Interviewer: One glutamine on a target helix has several binder residues gathered around it, some hydrogen bonding and some simply pressing close. The target is a GST C-terminal domain-containing protein from Ktedonobacterales, and the binder is a nanobody.

The target sequence: MDFEQGYRLTRQAWIDGVKAFHPTPKEAYILPWEKMSSWEQEAVKALYQHVRNIILPGLKEDIRISPEHGGYLVCSIWNVLMFQLLRDPKPSYVKHFNELDEWQQKTDIKMFEAIEATVLQEISLQR

The starting nanobody: QVQLQESGGGLVQPGGSLRLSCAASGTIPSFSLLGWYRQAPGKERELVASILIEEFAKYAESVEGRFTISRDNVKNTLYLQMNSLKPEDTAMYYCRDLRDRSWGQGTQVTVSS

Modelled complex:
């Protein structure tokens, strides 16, 4: 299964969310896919795959989780990935969803919505 | 809530072409999953094409290679270019965000000799 659409759209949703919601966005926050380090690319790929696998059974039955809970899911999976991929992640990389600044909460929700839209497109024409 | 309005249908001979338009009342969000459905008489509505961004369009097998879905985010418009039309393409065509539950009036496409 080719997940390239999913993880590229996940990265684009992060970029779009930072541009839309962050009060003072930095260029380092929004590097395009090709300029990301390999470990960051692997984290985004894994994030997409885990969220997809969790929501796919429900979406096939027309059951959706709320966008807010989707943001919580994205944040939780990202935190697990940070501990897997970094020896000693900074505390700011592993905050719980409710401790995040508003711009980051909204951005995580946007990432979930992009992942969900990709999964919906995947299944909508297979029947 | 963005409202979508279909247009561009008509009567065309087999082998002909039409371009359908779907105008939005406001800005369409970047990650809206947009699509064209059709409904022939006595049949259920079916999805024929969907698009997230220009690179990520998908098609039903029955129209692949003949139909092209596209979106113009500046004009807030979704398009369906239909080429090599066949009588079985005769239907009322609807555009929608696939996450929405409402339908517009649609635009009729009739393919006959």
């Amino acid at each position: 299964m080719d997940f390239e659409q999913g993880y590229r759209l996940t990265r684009q949703a992060w970029i779009d969310g930072v541009k839309a919601f962050h009060p003072t966005p930095k260029e380092a926050y929004i590097l395009p896919w090709e300029k990301m380090s390999s470990w960051e690319q692997e984290a985004v790929k894994a994030l997409y795959q885990h969220v997809r696998n969790i929501i796919l059974p429900g979406l096939k039955e027309d059951i959706r989780i709320s966008p807010e809970h989707g943001g919580y899911l994205v944040c939780s999976i990202w935190n697990v990935l940070m501990f897997q991929l970094l020896r000693d992640p900074k505390p700011s990389y592993v905050k719980h969803f409710n401790e995040l600044d508003e711009w980051q909460q909204k951005t995580d929700i946007k990432m979930f919505e992009a992942i969900e839209a990709t999964v919906l497109q995947e299944i909508s024409l297979q029947r | 809530q963005v409202q979508l309005q279909e247009s561009g249908g008509g009567l065309v001979q087999p082998g002909g072409s039409l371009r359908l338009s779907c105008a939005a009342s406001g800005t369409i969000p970047s990650f809206s999953l947009l699509g064209w459905y059709r409904q022939a008489p006595g049949k259920e509505r079916e999805l024929v094409a969907s698009i997230l961004i220009e690179e990520f369009a998908k098609y039903a097998e029955s129209v692949e290679g003949r139909f092209t879905i596209s979106r113009d985010n500046v004009k807030n418009t979704l398009y369906l270019q239909m080429n090599s039309l066949k009588p079985e393409d005769t239907a009322m065509y609807y555009c929608r965000d696939l996450r929405d539950r409402s339908w517009g009036q649609g635009t009729q496409v009739t393919v006959s000799s």

How do they meet?

Designer: That is target Gln121, numbering sequentially along each chain rather than by an antibody scheme. Binder Ser50 and Phe56 hydrogen bond with it, while Leu33, Leu52 and Lys58 rest against it. Binder Phe31 covers the area around target Leu9 and Ala13, and binder Arg99 sits by target Arg64 and Glu116. All structures and outcomes here are computed predictions, with no binding measurements behind them.

Interviewer: Each step mutates the best binder so far, the parent sequence. In CDR2, Phe56 touches target Gln5 and Leu9 and makes a backbone hydrogen bond to Gln121. Would p.Phe56Leu hurt binding?

Designer: No, it's actually predicted to help, and it joins the parent sequence. Leucine keeps the backbone bond but gives up Gln5 and Leu9, and binder Arg99 leaves target Ala117. These contacts don't explain the gain.

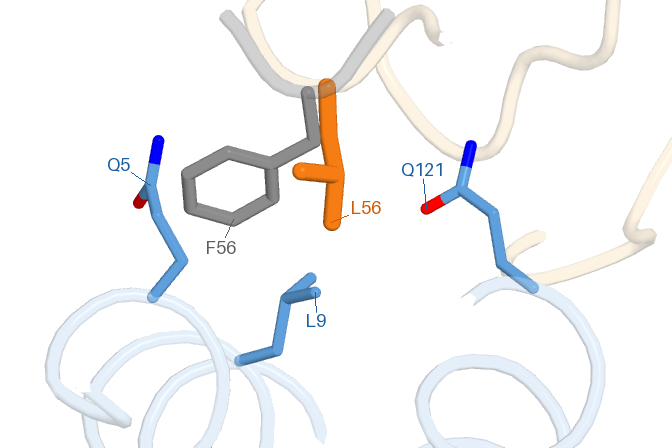
Binder p.Phe56Leu, with the old side chain gray, the new one orange, and target Gln5, Leu9 and Gln121 blue. Only one of the repeated predictions is pictured each time, with dashes for its possible hydrogen bonds; the discussion ignores those that don't recur across predictions.

Interviewer: Asp100 in CDR3 has no lasting contact with the target. With p.Asp100Tyr, is the complex more or less stable?

Designer: Less stable, as modelled, so Asp100 stays. Tyrosine finds no partner either, and neighbouring Arg99 loses its salt bridge to target Glu116 and its hydrogen bond to the Glu113 backbone. The aspartate may help position the loop.

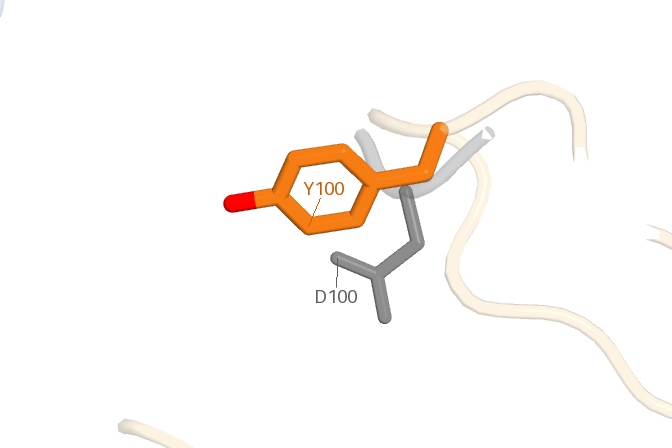
Binder p.Asp100Tyr, with no target residue near enough to draw.

Interviewer: Ile28 in CDR1 also lacks a steady partner. How would you characterise p.Ile28Leu?

Designer: Predicted binding is essentially unchanged, and the parent sequence stands. Leucine doesn't engage the target either, so this conservative swap probably goes unfelt.

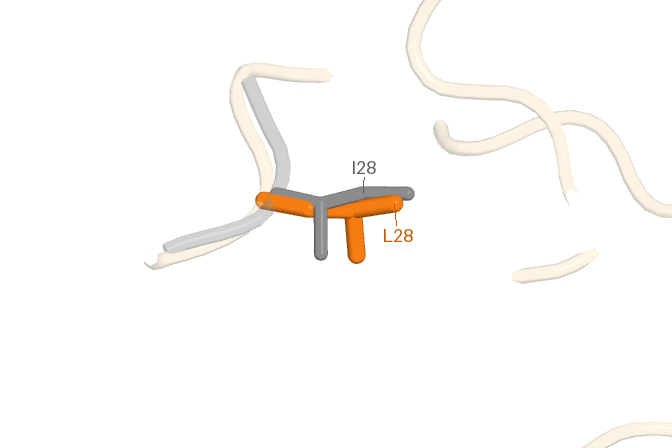
Binder p.Ile28Leu, with no target residue in range.

Interviewer: Ala57 in CDR2 only grazes target Gln121. Is binding stronger or weaker with p.Ala57Thr?

Designer: Neither; the prediction is about equal, so alanine remains. Threonine is just as peripheral. Binder Glu55 gains a backbone hydrogen bond to target Gln5, without evident benefit.

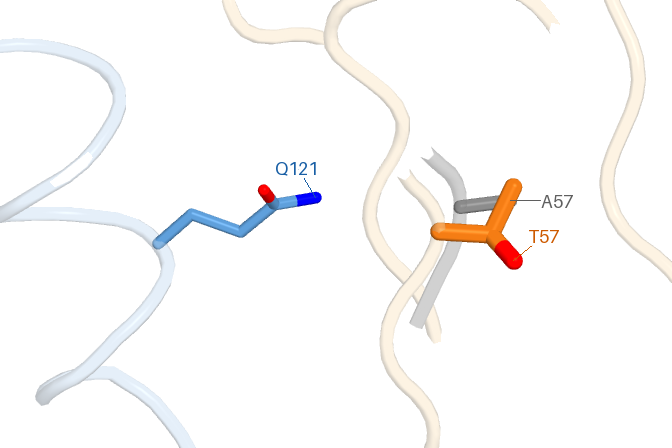
Binder p.Ala57Thr beside target Gln121.

Interviewer: Take p.Ala57Gly at that position, together with p.Arg99Glu. Arg99 lies against target Arg64 and Leu120, has backbone-mediated hydrogen bonds with Arg64 and Glu113, and pairs with Glu116. A better or worse binder?

Designer: Far worse in the prediction, and both are dropped. No reliable bound arrangement emerges. Glutamate might suit target Arg64, but it would face acidic Glu113 and Glu116, and glycine may loosen CDR2. Either could be responsible.

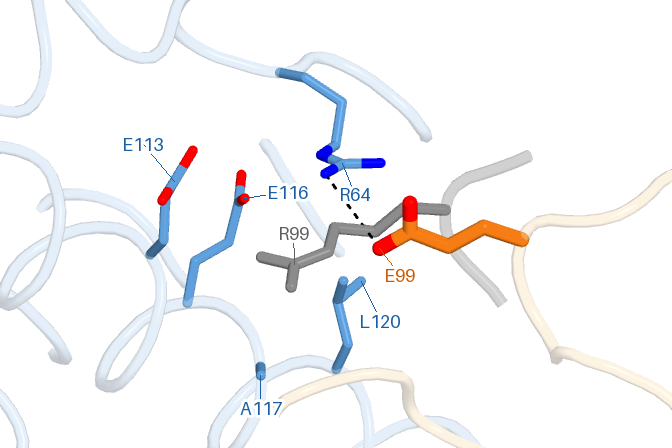
Binder p.Arg99Glu among target Arg64, Glu113, Glu116 and Leu120.

Interviewer: In CDR2, Leu52 rests on target Ala117 and Thr118, and Lys58 on target Gln121. Would p.Leu52Val with p.Lys58Ser hurt?

Designer: Yes, they're predicted to hurt badly, and neither is kept. The binder can't be placed with confidence. Shortening both side chains plausibly withdraws support from that helix, though their effects can't be separated.

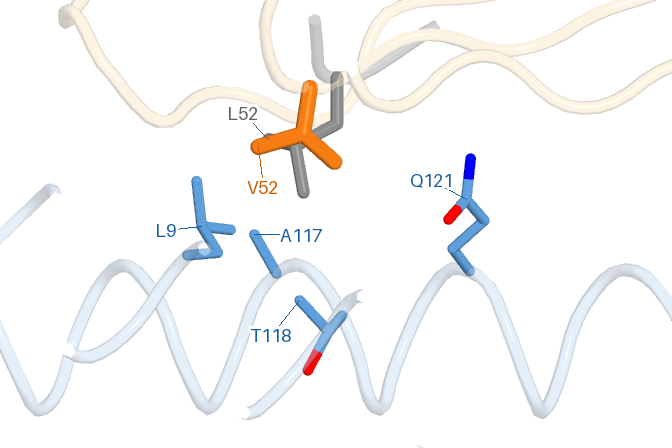
Binder p.Leu52Val with target Leu9, Ala117, Thr118 and Gln121.

Interviewer: Suppose p.Leu52Ala and p.Arg99Asn go in, replacing the leucine on target Ala117 and Thr118 and the arginine paired with Glu116. More or less stable?

Designer: The computed complex is less stable, so the parent sequence holds. The binder shifts, with Ala52 meeting target Leu9. Asn99 hydrogen bonds to target Arg64, Glu113 and Glu116 but cannot form a salt bridge. Binder Ser30 and Phe31 reach target Asp16, while binder Leu33 loses target Leu120 and binder Leu56 its bond to Gln121. The new polar contacts apparently don't repay the losses.

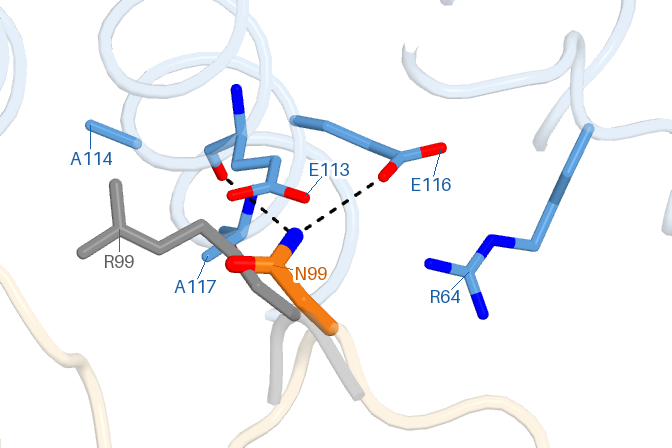
Binder p.Arg99Asn near target Arg64, Glu113 and Glu116, with the old binder laid onto the new pose.

Interviewer: Leu33 in CDR1 nestles against target Leu120 and Gln121. What is the outcome of p.Leu33Ala?

Designer: Impaired binding is predicted, so leucine stays. Alanine touches target Ala117 instead. Binder Leu56, Lys58 and Leu98 pick up target Leu9, Leu125 and Leu120 respectively, but that seems a poor substitute for leucine's nonpolar reach.

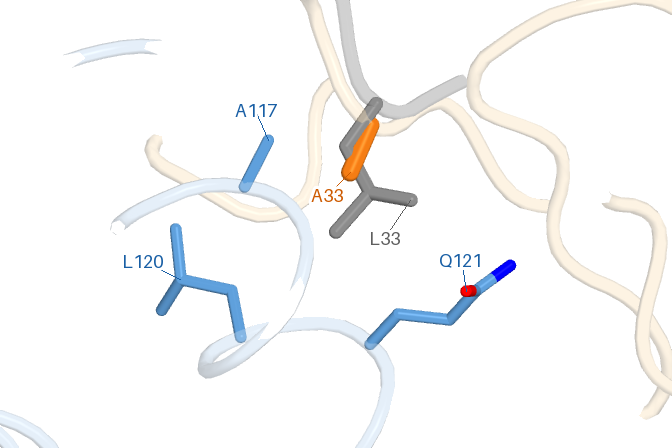
Binder p.Leu33Ala facing target Ala117, Leu120 and Gln121.

Interviewer: In CDR2, Ile51 brushes target Gln121, and Leu56 has its backbone bond there. Stronger or weaker with p.Ile51Leu and p.Leu56Val?

Designer: Weaker, by prediction, and both are discarded. Leu51 remains marginal, Val56 keeps the bond and adds target Gln5, and binder Arg101 hydrogen bonds to the backbone of target Asp62. The contacts leave the decline unexplained.

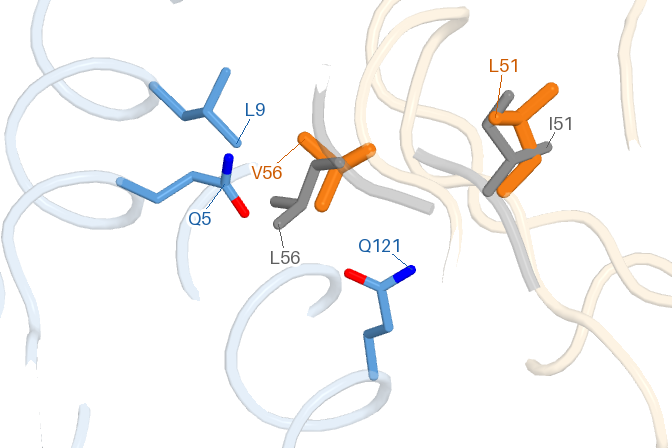
Binder p.Leu56Val and p.Ile51Leu with target Gln5, Leu9 and Gln121.

Interviewer: Ser50 hydrogen bonds to target Gln121, alongside that backbone bond from Leu56. Do p.Ser50Glu and p.Leu56Ser make a better or worse binder?

Designer: A much worse one is expected, so neither carries forward. There is no dependable pose to inspect. Glutamate may be too large and charged for the space beside Gln121, and serine at 56 removes nonpolar surface.

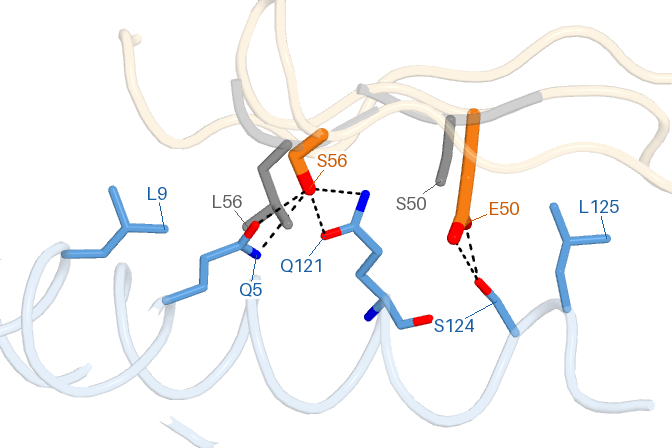
Binder p.Ser50Glu and p.Leu56Ser near target Gln5, Leu9, Gln121, Ser124 and Leu125.

Interviewer: Phe31 in CDR1 spans target Leu9, Gln12, Ala13, Lys110 and Ala114, while Leu33 meets target Leu120 and Gln121. Would p.Phe31Tyr with p.Leu33Asn hurt?

Designer: Yes, the predicted damage is large, and the parent sequence is retained. The binder finds no convincing placement. Both mutations bring polar groups to largely nonpolar surfaces, where burial without hydrogen bond partners would probably be costly.

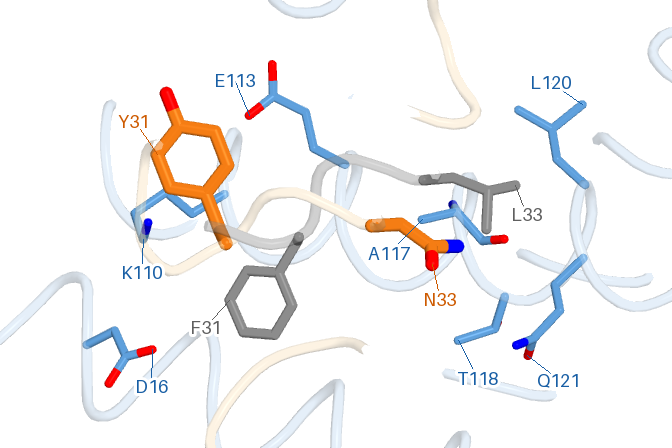
Binder p.Phe31Tyr and p.Leu33Asn with target residues including Asp16, Lys110, Leu120 and Gln121.

Interviewer: With Phe31 on that same patch and Leu52 on target Ala117 and Thr118, would p.Phe31Ile and p.Leu52Ile leave the complex more or less stable?

Designer: More stable, as modelled, and both enter the parent sequence. Ile31 holds the patch except for target Lys110. Ile52 keeps leucine's partners and adds target Leu9 and Gln121. Binder Glu55 gains a backbone bond to target Gln5, while binder Arg99 leaves target Leu120. Isoleucine's branching near the backbone may fit these helices better, but this step can't apportion credit.

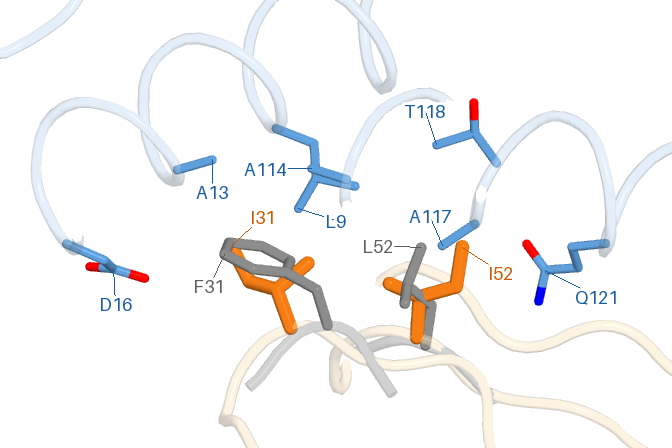
Binder p.Phe31Ile and p.Leu52Ile against target Leu9, Ala13, Ala114, Ala117, Thr118 and Gln121.

Interviewer: In CDR3, Arg99 now forms a salt bridge with target Glu113 but still presses on positively charged Arg64. Binder Arg101 has no steady partner. How would you characterise p.Arg99Phe with p.Arg101Lys?

Designer: Predicted binding improves, and both are carried forward. Phe99 lies against target Arg64, Glu116, Ala117 and Leu120, and Lys101 forms a salt bridge with target Asp62. Charged side chains have nonpolar stems, so the ring can plausibly use that surface while avoiding repulsion from Arg64. Either mutation may contribute.

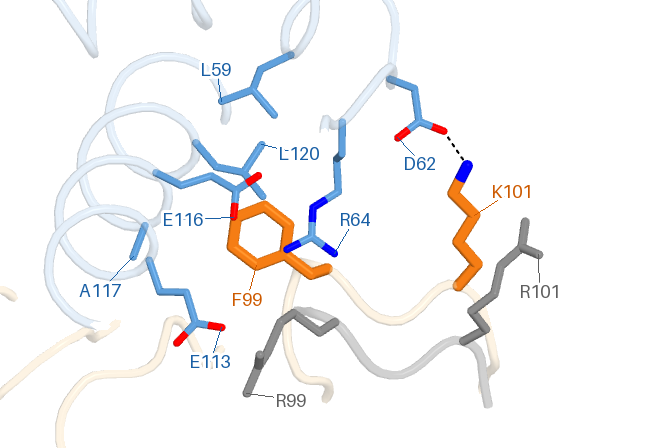
Binder p.Arg99Phe and p.Arg101Lys with target Asp62, Arg64, Glu116, Ala117 and Leu120.

Interviewer: Consider p.Ala57Thr, at the fringe of target Gln121, with p.Phe99Arg, replacing the ring by target Arg64 and Leu120. Stronger or weaker?

Designer: Weaker in the prediction, so neither is adopted. Arg99 pairs with target Glu116 but again sits near Arg64's like charge. Binder Ile31 trades target Leu9, Gln12 and Ala13 for Glu113. Since p.Ala57Thr alone is neutral in an earlier parent sequence, arginine is the likelier cause.

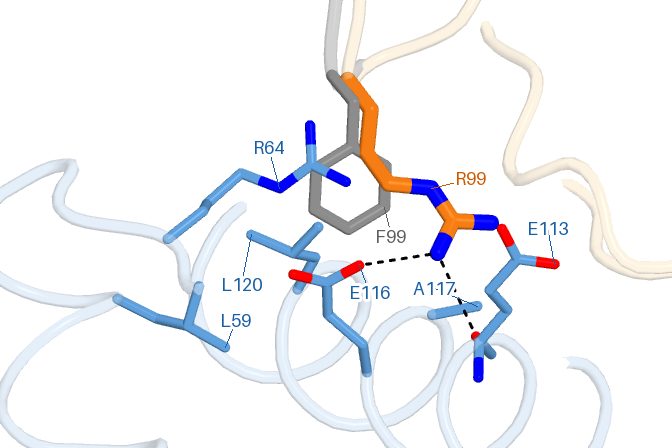
Binder p.Phe99Arg among target Arg64, Glu113, Glu116 and Leu120.

Interviewer: Leu33 still contacts target Leu120 and Gln121, and Asp100 nothing consistently. Is the binder better or worse with p.Leu33Ala and p.Asp100Tyr?

Designer: Far worse, as computed, and the pair is set aside. Ala33 scarcely reaches target Ala117, and Tyr100 stays unengaged. Binder Ile31 loses target Gln12 and Ala13, and binder Phe99 loses target Ala117. Each mutation is unfavourable alone, so their costs probably accumulate.

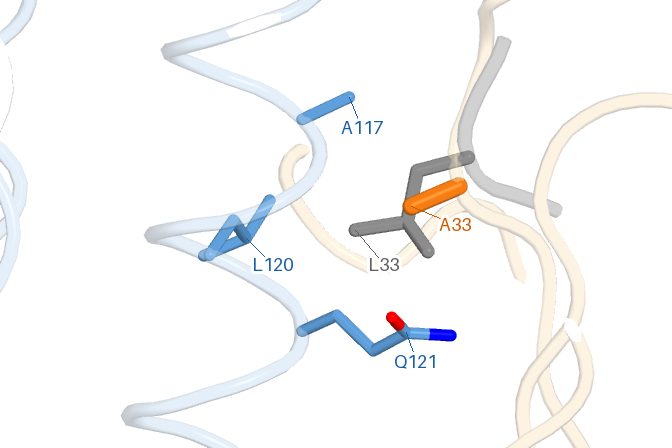
Binder p.Leu33Ala beside target Ala117, Leu120 and Gln121.

Interviewer: Ile52 touches target Leu9, Ala117, Thr118 and Gln121. Would p.Ile52Leu hurt?

Designer: Yes, it's predicted to, so isoleucine stays. Leucine touches the same residues, so the partners alone can't explain it; a subtler difference in fit might. This single change does show that Ile52 is preferred in its own right here.

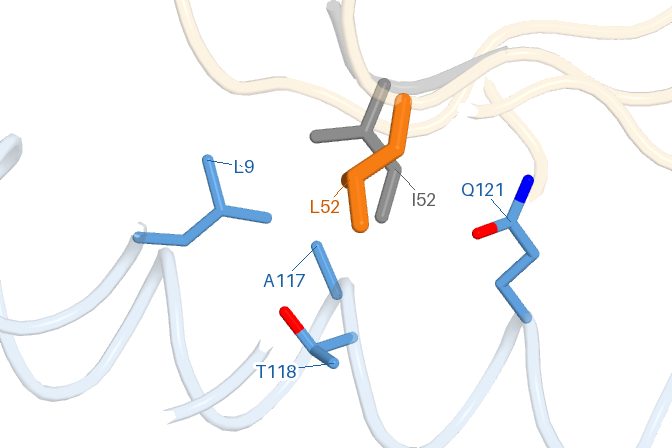
Binder p.Ile52Leu with target Leu9, Ala117, Thr118 and Gln121.

Interviewer: Leu33 and Phe99 both lean on target Leu120, one beside Gln121 and the other beside Arg64. Is the complex more or less stable with p.Leu33Ala and p.Phe99Arg?

Designer: Much less stable, by prediction, leaving the parent sequence unchanged. Ala33 meets target Ala117, and Arg99 abuts target Arg64 with no compensating salt bridge. Binder Ile31 again slips off target Leu9, Gln12 and Ala13. Binder Leu98 moves onto target Leu120, but seemingly can't replace the lost cover.

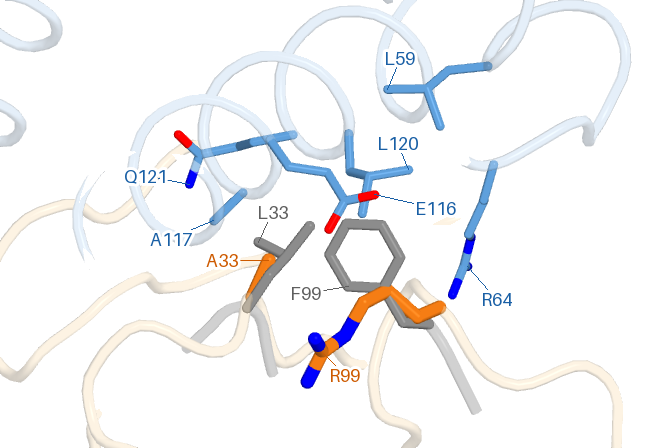
Binder p.Phe99Arg and p.Leu33Ala near target Arg64, Ala117, Leu120 and Gln121.

Interviewer: What is the outcome of p.Leu33Asn with p.Ala57Tyr, given leucine's hold on target Leu120 and Gln121 and alanine's glancing contact with Gln121?

Designer: Severely impaired binding is predicted, and neither is kept. No trustworthy pose results. Polar asparagine would fit the pattern of trouble whenever Leu33 is replaced, though bulky tyrosine may also interfere.

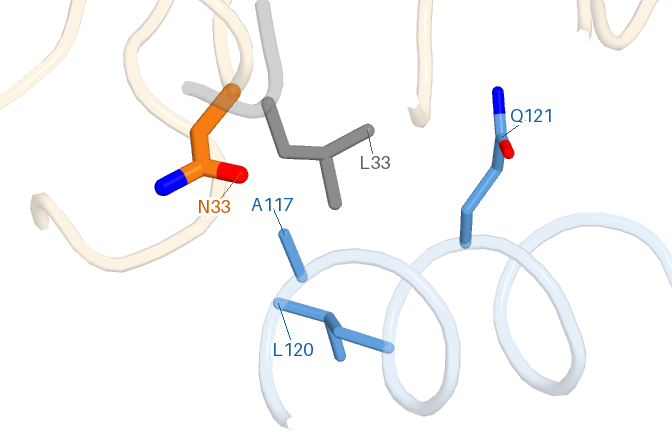
Binder p.Leu33Asn by target Ala117, Leu120 and Gln121, with the variant laid onto the earlier design's pose.

Interviewer: Which design comes out best overall?

Designer: The one carrying p.Phe31Ile, p.Leu52Ile, p.Phe56Leu, p.Arg99Phe and p.Arg101Lys. It is predicted to be far better than the start, with a confidently modelled interface.

Its sequence: QVQLQESGGGLVQPGGSLRLSCAASGTIPSISLLGWYRQAPGKERELVASIIIEELAKYAESVEGRFTISRDNVKNTLYLQMNSLKPEDTAMYYCRDLFDKSWGQGTQVTVSS

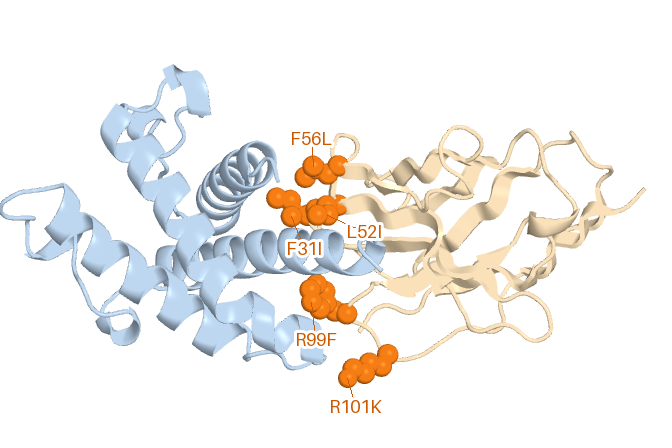
The whole final complex, with the target pale blue, the binder pale orange and the side chains that differ from the start as orange spheres.

Interviewer: So what does this target want from a binder?

Designer: The predictions favour well-fitted nonpolar side chains around a hydrogen-bonded target Gln121. Binder Ser50 and the backbone at Leu56 supply those bonds, with Lys58 alongside. Binder Leu33 covers target Leu120 and Gln121, while binder Ile52 spans from target Leu9 to Ala117 and Thr118. Single mutations support leucine over alanine at 33, isoleucine over leucine at 52, and leucine over phenylalanine at 56.

They also favour binder Ile31 by target Ala13 and Ala114, an uncharged ring at binder 99 beside target Arg64, and binder Lys101 opposite target Asp62, though that evidence comes from paired mutations. Binder Leu47 and Ile53 add nonpolar contact but remain untested.

They argue against shrinking Leu33 or making it polar, and against returning arginine to 99. Paired changes that shorten CDR2 side chains, or put glutamate at 50 or 99, also fare poorly. Binder Asp100 looks worth keeping too, since a residue with no steady target contact may still hold its neighbours in place.